# Tuning a nanobody against a Calocera DUF7330 protein

The target, a DUF7330 domain-containing protein from Calocera: MPISVSAESHNGSVTVLLPPKFTGPLKIEHKNGSVTLYPSLKARTRTLDESSTVRRCWVGEWPGDVEWEGDECFAGSHNGSVRIGFWEGEPVEQQSVGFFKRLFG

The starting nanobody: QVQLVESGGGLVQPGGSLRLSCAASGSISSINLMGWYRQAPGEQRESVASMFSSGKVEYADSVKGRFTISRDNAKNTVALQMNSLKPEDTAVYYCHAVIFSRGTIIQYWGQGTQVTVSS

Computed backbone of the complex, before any changes:
Amino acid sequence: MPISVSAESHNGSVTVLLPPKFTGPLKIEHKNGSVTLYPSLKARTRTLDESSTVRRCWVGEWPGDVEWEGDECFAGSHNGSVRIGFWEGEPVEQQSVGFFKRLFG
Amino acid sequence: QVQLVESGGGLVQPGGSLRLSCAASGSISSINLMGWYRQAPGEQRESVASMFSSGKVEYADSVKGRFTISRDNAKNTVALQMNSLKPEDTAVYYCHAVIFSRGTIIQYWGQGTQVTVSS
């Protein structure tokens, strides 16, 4: 079952932790905050297009010239930071991810 | 769109008390965890207190016995009662909410409220 994720805030920050097998478009809306891709996600992500307020990326293996019906993610904040990674496989020093994973198992 | 709004911060003398409140609004299906983080200047953001939808509560060692987290089940609101405040509690306090959705973990953070403990 393809995953469709939409996580948006206006004044607060947003963090999205995707399943490690996630493959597909990642659209990031930002304006007055920073965008951070966690190391494992960043390594599997290519930027397709970028403006001052929107970054369009692809996560995982690029399918070539086919119609895409797999996963998709939109994440954004107007005034807060946007952070995106995988919930597994990211460095332990990113403590909120490690702490969070231990608590939810 | 989801918003977390903090209130209740301020300036207080050592030994004093403050009560922080956080309300979640917007298109929210179910919140699995709500809680509080804090960040002092030059420090990393740290967890202070968390409450799961099950009712389970976790506290940082540095605040146990002094801080109490509580939740209003009807309003998606969490509060932090902070007693016996110390200068080292000075920080921006952020409301934090976690939603699990179909293998994805989504975290929302508030804008923060300043707590200053000083003579």

The modelled site centers on the target's strands from I3 to L18, with W87 and a helix carrying F100, L103 and F104 nearby. The nanobody's CDR3 runs along target residues S13 to L17, pairing backbone to backbone, while its CDR2 reaches the helix.

Every structure and binding effect here comes from computation, with no experiment behind it. Substitutions are always in the nanobody, numbered sequentially rather than by an antibody scheme. Each mutant is compared with the parent sequence, the best design up to that point.

## G103I+I105F

Is G103I+I105F a gain, a loss or neutral for binding?

Prediction: A large loss.

In the parent's CDR3, G103 hydrogen-bonds through its backbone to target W87, and I105 nestles against target L17, W87 and F100. The mutant cannot be placed reliably, so crowding from the added bulk is only a guess.

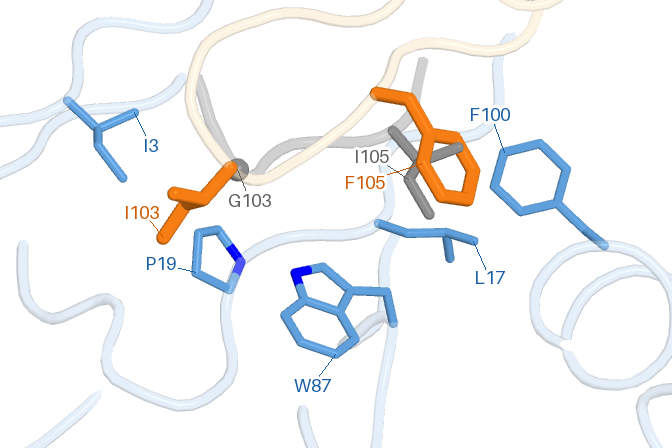
G103I+I105F overlaid on the parent's pose near target L17, W87 and F100, with old side chains gray, new ones orange and target residues blue. In every panel, a dashed line is a polar contact in that particular model; the discussion ignores those that don't recur across predictions.

## N32D+F52H

Does N32D+F52H raise binding?

Prediction: It does.

CDR1 position 32 makes no lasting contact either way. In CDR2, the smaller, more polar histidine touches target F104, where phenylalanine touched L103. That swap does not clearly explain the gain. Both substitutions carry forward.

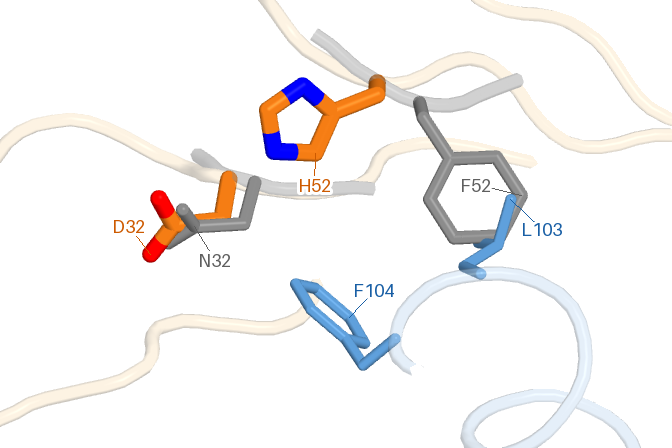
N32D+F52H, shown with target L103 and F104.

## H52F+T104V

Will H52F+T104V improve, impair or maintain binding?

Prediction: It likely maintains it.

Position 52 returns from target F104 to L103. In CDR3, valine replaces threonine's hydroxyl with a methyl, keeping target V5 and L18 and adding I3. The two effects may be small or may cancel. The parent stays.

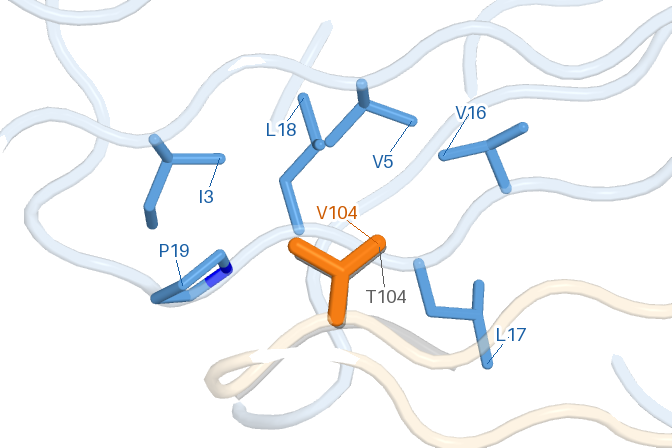
T104V beside target I3, V5 and L18.

## G103I+I105W

Would skipping G103I+I105W mean missing a better binder?

Prediction: No, binding falls sharply.

No dependable pose emerges. Tryptophan may be too large for I105's place against target L17 and W87, but G103I, shared with the first mutant, could account for both losses.

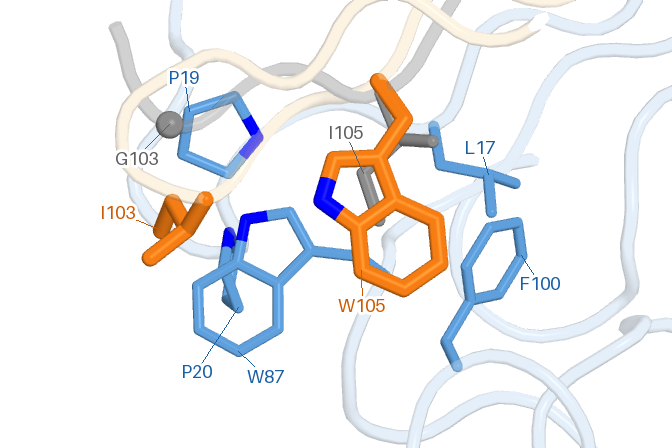
G103I+I105W overlaid on the parent's pose near target L17, P19 and W87.

## S50R+T104K

Gain, loss or neutral: where does S50R+T104K fall?

Prediction: A large loss.

The parent's S50, in CDR2, only grazes target L103, while T104 rests on target V5 and L18. The mutant's placement is uncertain. Long, charged side chains plausibly suit neither hydrophobic spot.

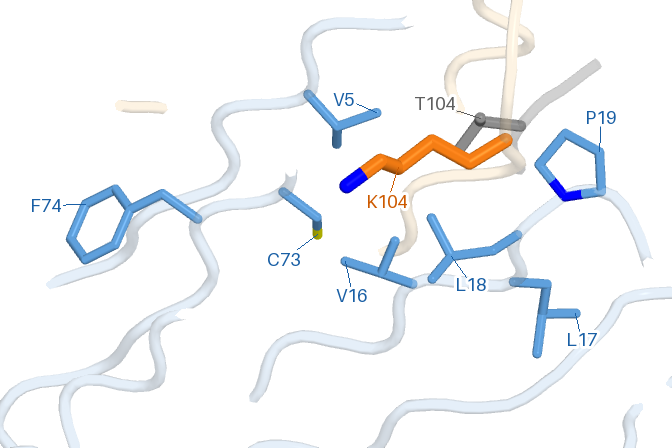
T104K overlaid on the parent's pose near target V5 and L18.

## E58Q+R102W

Does E58Q+R102W strengthen binding?

Prediction: It doesn't; binding is flat.

Neutralizing CDR2's E58 removes a salt bridge to target R102. Meanwhile the nanobody's own R102, which brushes the target's N-terminus, becomes a tryptophan lying against target M1 and I3. New packing may offset the lost charge pair. Neither is kept.

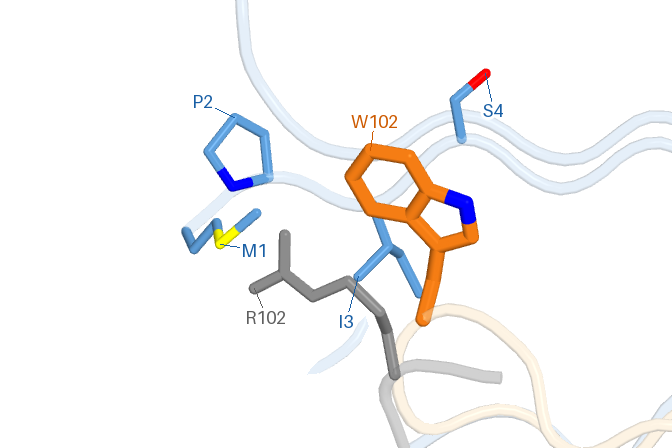
R102W beside target M1, P2 and I3.

## G103L+Y108W

Should G103L+Y108W improve, impair or maintain binding?

Prediction: It likely impairs it severely.

The pose shifts. L103 in the nanobody pairs with the backbone of target L17, giving up glycine's bond to W87. CDR3 position 108 leaves target A7, S9 and V14 for N11 and G12, and nanobody V2 loses its hydrogen bonds to target E8 and S9. The larger residues seem to push the loop out of register.

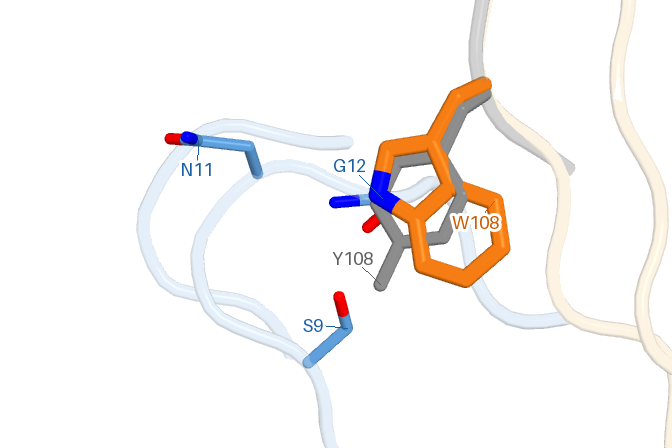
Y108W near target S9, N11 and G12, with the parent overlaid on the new pose.

## R102K+G103S

Would leaving out R102K+G103S cost us a better binder?

Prediction: No, it binds about the same.

Lysine, like arginine, only skims target I3. Serine keeps the backbone bond to target W87 and adds contact with P19, suggesting that position 103 has room for a small side chain. The parent is unchanged.

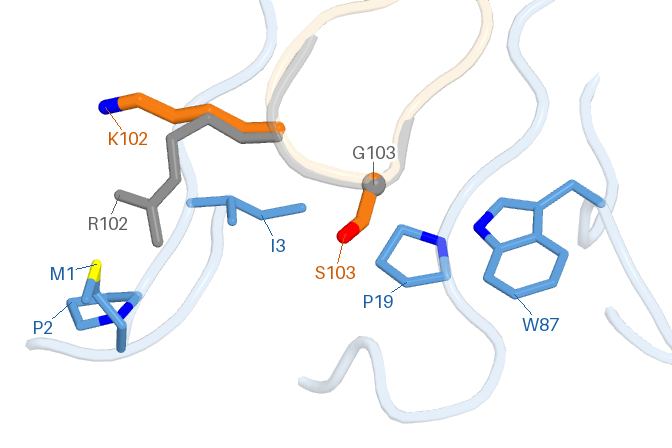
R102K+G103S near target I3, P19 and W87.

## I28V+T104V

Does I28V+T104V count as a gain, a loss or neutral?

Prediction: A gain.

CDR1 position 28 has no persistent contact before or after. V104 again adds target I3 to V5 and L18, an all-hydrophobic patch that should suit valine better than threonine. H52F may have masked that benefit earlier, though I28V could also contribute here. Both join the parent sequence.

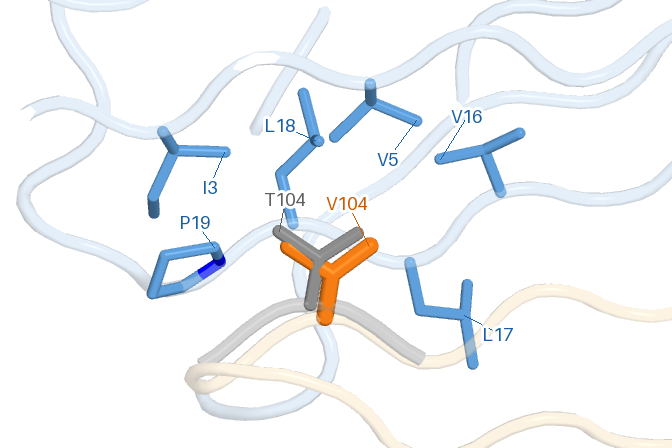
T104V against target I3, V5 and L18.

## F100A+I106V

Is binding higher with F100A+I106V?

Prediction: It is.

Both CDR3 residues shrink. The nanobody's F100 touched the target's F100, whereas alanine meets target L103 and F104. V106 keeps target A7 but loses V5. Elsewhere, nanobody L33 gains target R102 and L103, and framework Y37 hydrogen-bonds to target S96. Less bulk may let the helix settle more snugly. Both are kept.

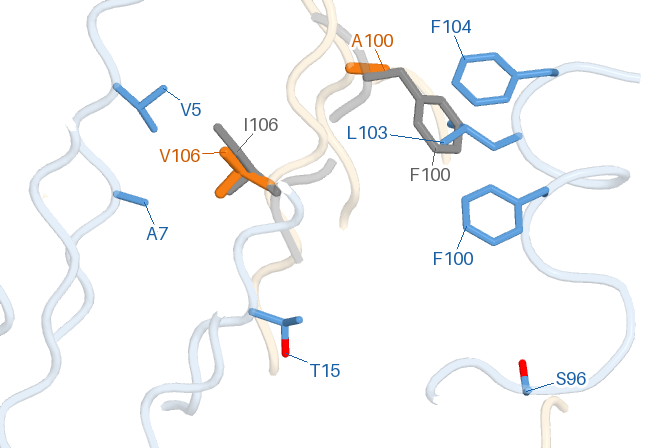
F100A+I106V with target V5, A7, F100, L103 and F104.

## V104F+Y108L

Is V104F+Y108L likely to improve, impair or maintain binding?

Prediction: Likely to impair it greatly.

Phenylalanine keeps target I3 and V5 but loses L18, while leucine holds target V14 but loses A7. Nanobody Y37's bond to target S96 also goes. Both replacements are hydrophobic, so shape appears to matter too.

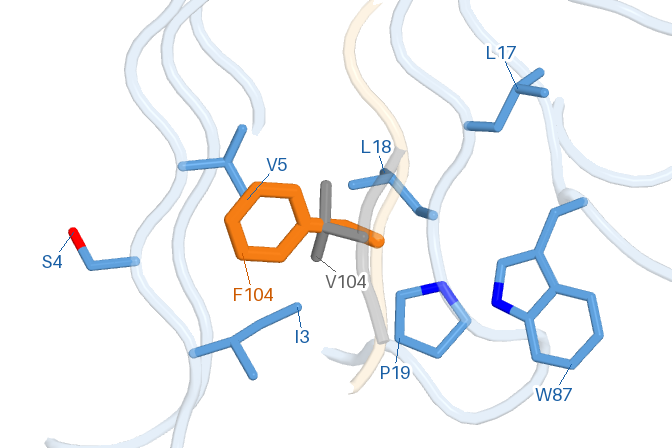
V104F near target I3, V5 and L18.

## L33Y+I105F

If we pass over L33Y+I105F, do we miss a better binder?

Prediction: No, binding declines steeply.

In CDR1, tyrosine trades target R102 for F99 while keeping L103. I105 by now touches target L17, W87, F99, F100, L103 and F104; phenylalanine loses F99 and L103. Nanobody H52 also loses a hydrogen bond to target L103's backbone. The rings may disturb the helix's seating.

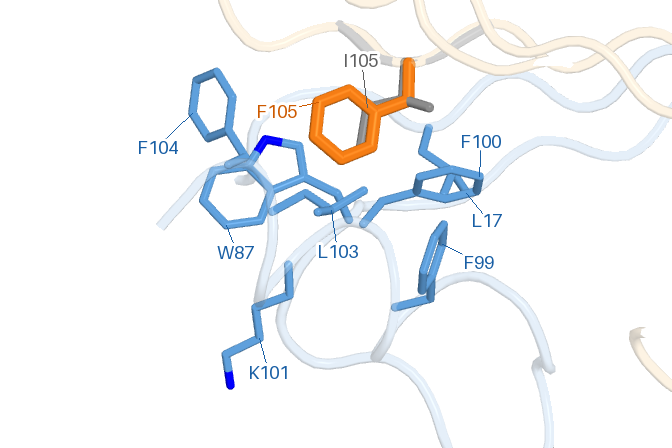
I105F among target L17, W87, F99, F100, L103 and F104.

## L33M+Y108R

Which label fits L33M+Y108R: gain, loss or neutral?

Prediction: Loss, and a large one.

Leucine leaned on target R102 and L103, but methionine just brushes R102. Arginine gives up tyrosine's hydrophobic contacts with target A7 and V14 for a hydrogen bond to E8's backbone. Nanobody V2 loses its bonds to target E8 and S9, so the exchange looks costly.

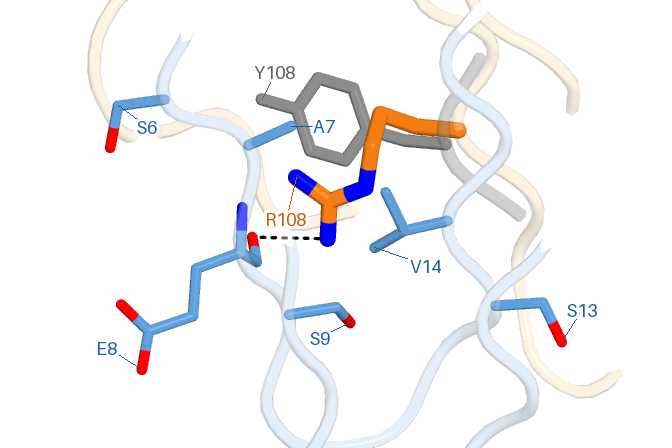
Y108R near target A7, E8 and V14.

## S50D+V98T

Does S50D+V98T increase binding?

Prediction: It doesn't; binding stays level.

Aspartate turns a glancing contact with target R102 into a salt bridge. In CDR3, threonine keeps valine's contacts with target F99 and L103, but a hydroxyl there may cost what the salt bridge earns. The parent stands.

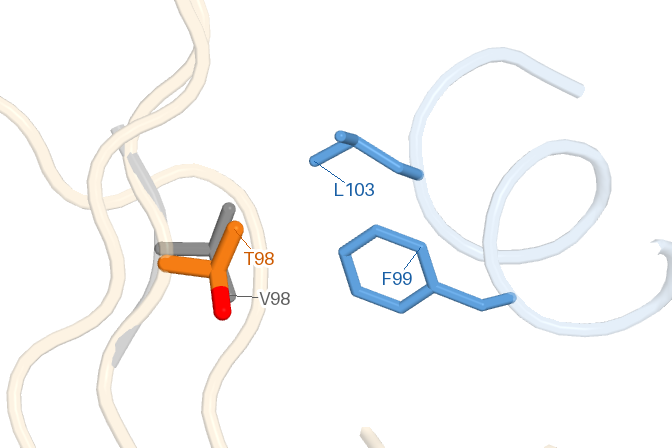
V98T beside target F99 and L103.

## A100L+G103F

Would A100L+G103F improve, impair or maintain binding?

Prediction: It likely impairs it badly.

Leucine retains alanine's contacts with target L103 and F104. Phenylalanine reaches target I3, V5 and P19, but its backbone bonds to L17 in place of W87. The pose moves, and nanobody V2 lets go of target E8 and S9. This echoes G103L+Y108W, again implicating bulk at 103.

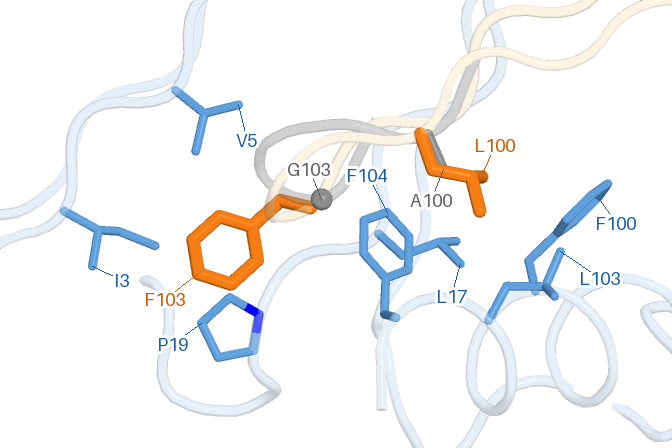
A100L+G103F near target I3, V5, L17, L103 and F104, with the parent overlaid on the new pose.

## H52F+V106I

Would dropping H52F+V106I mean overlooking a better binder?

Prediction: No, binding declines.

Both restore starting residues. Isoleucine regains target V5 alongside A7. Phenylalanine still touches target L103, but its ring cannot make histidine's hydrogen bond to that backbone. Nanobody Y37 also loses target S96. The lost polar contacts may outweigh the extra packing.

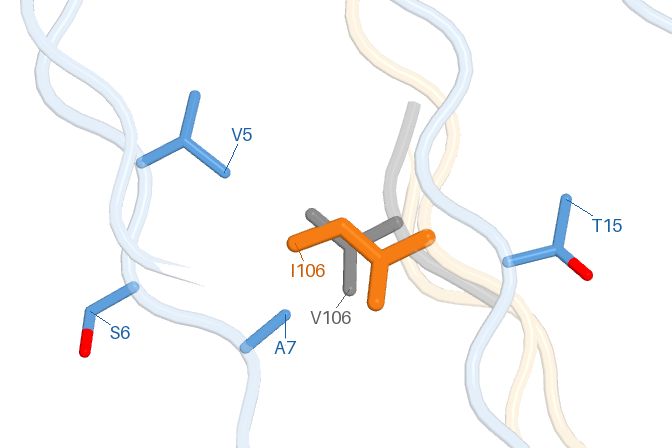
V106I beside target V5 and A7.

## Q107S+Y108L

Is Q107S+Y108L a gain, a loss or neutral?

Prediction: A loss.

Serine preserves CDR3's backbone pairing with target T15, but lacks glutamine's packing against T15 and F99 and its hydrogen bond to Q95. Leucine again keeps target V14 and loses A7. Both side chains may simply be too short.

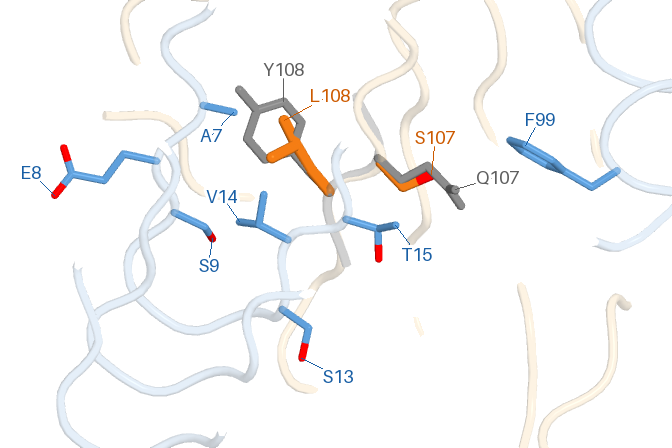
Q107S+Y108L near target A7, V14, T15 and F99.

## What this target wants

The best design carries I28V+N32D+F52H+F100A+T104V+I106V. It is predicted to bind far better than the start, with a confidently modelled interface.

Its sequence: QVQLVESGGGLVQPGGSLRLSCAASGSVSSIDLMGWYRQAPGEQRESVASMHSSGKVEYADSVKGRFTISRDNAKNTVALQMNSLKPEDTAVYYCHAVIASRGVIVQYWGQGTQVTVSS

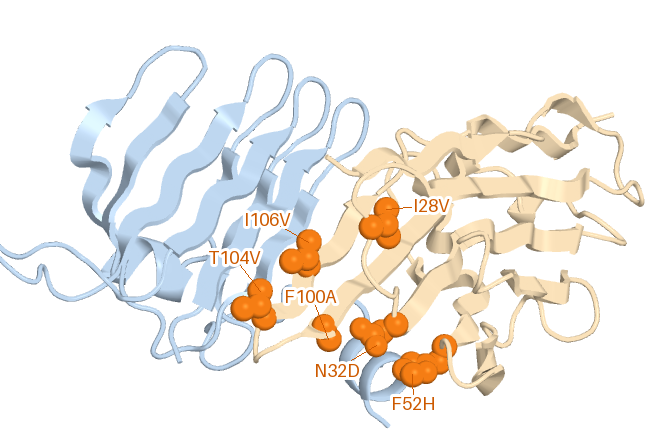
The final complex, with the target pale blue, the nanobody pale orange and side chains that differ from the start as orange spheres.

Because substitutions come in pairs, single-position preferences are inferences. The predictions favor a CDR3 that stays in register, with nanobody I105, Q107 and W109 pairing with the backbone of target L17, T15 and S13, and nanobody V2 holding target E8 and S9.

Along that loop, they favor glycine or serine at 103 beside target W87, and compact, branched hydrophobic residues next: V104 on target I3, V5 and L18, I105 between strand and helix, and V106 on target A7. Q107 supplies polar reach to target Q95, and Y108 spans target A7 and V14.

Facing the target's helix, they favor a small A100, a leucine at 33 and a histidine at 52 that can hydrogen-bond to the backbone. Nanobody positions 58 and 102 look more forgiving.

The changes to avoid are those that accompany predicted losses: bulk at 103, an aromatic or lysine at 104, an aromatic at 105, and trading Y108 for leucine, arginine or tryptophan.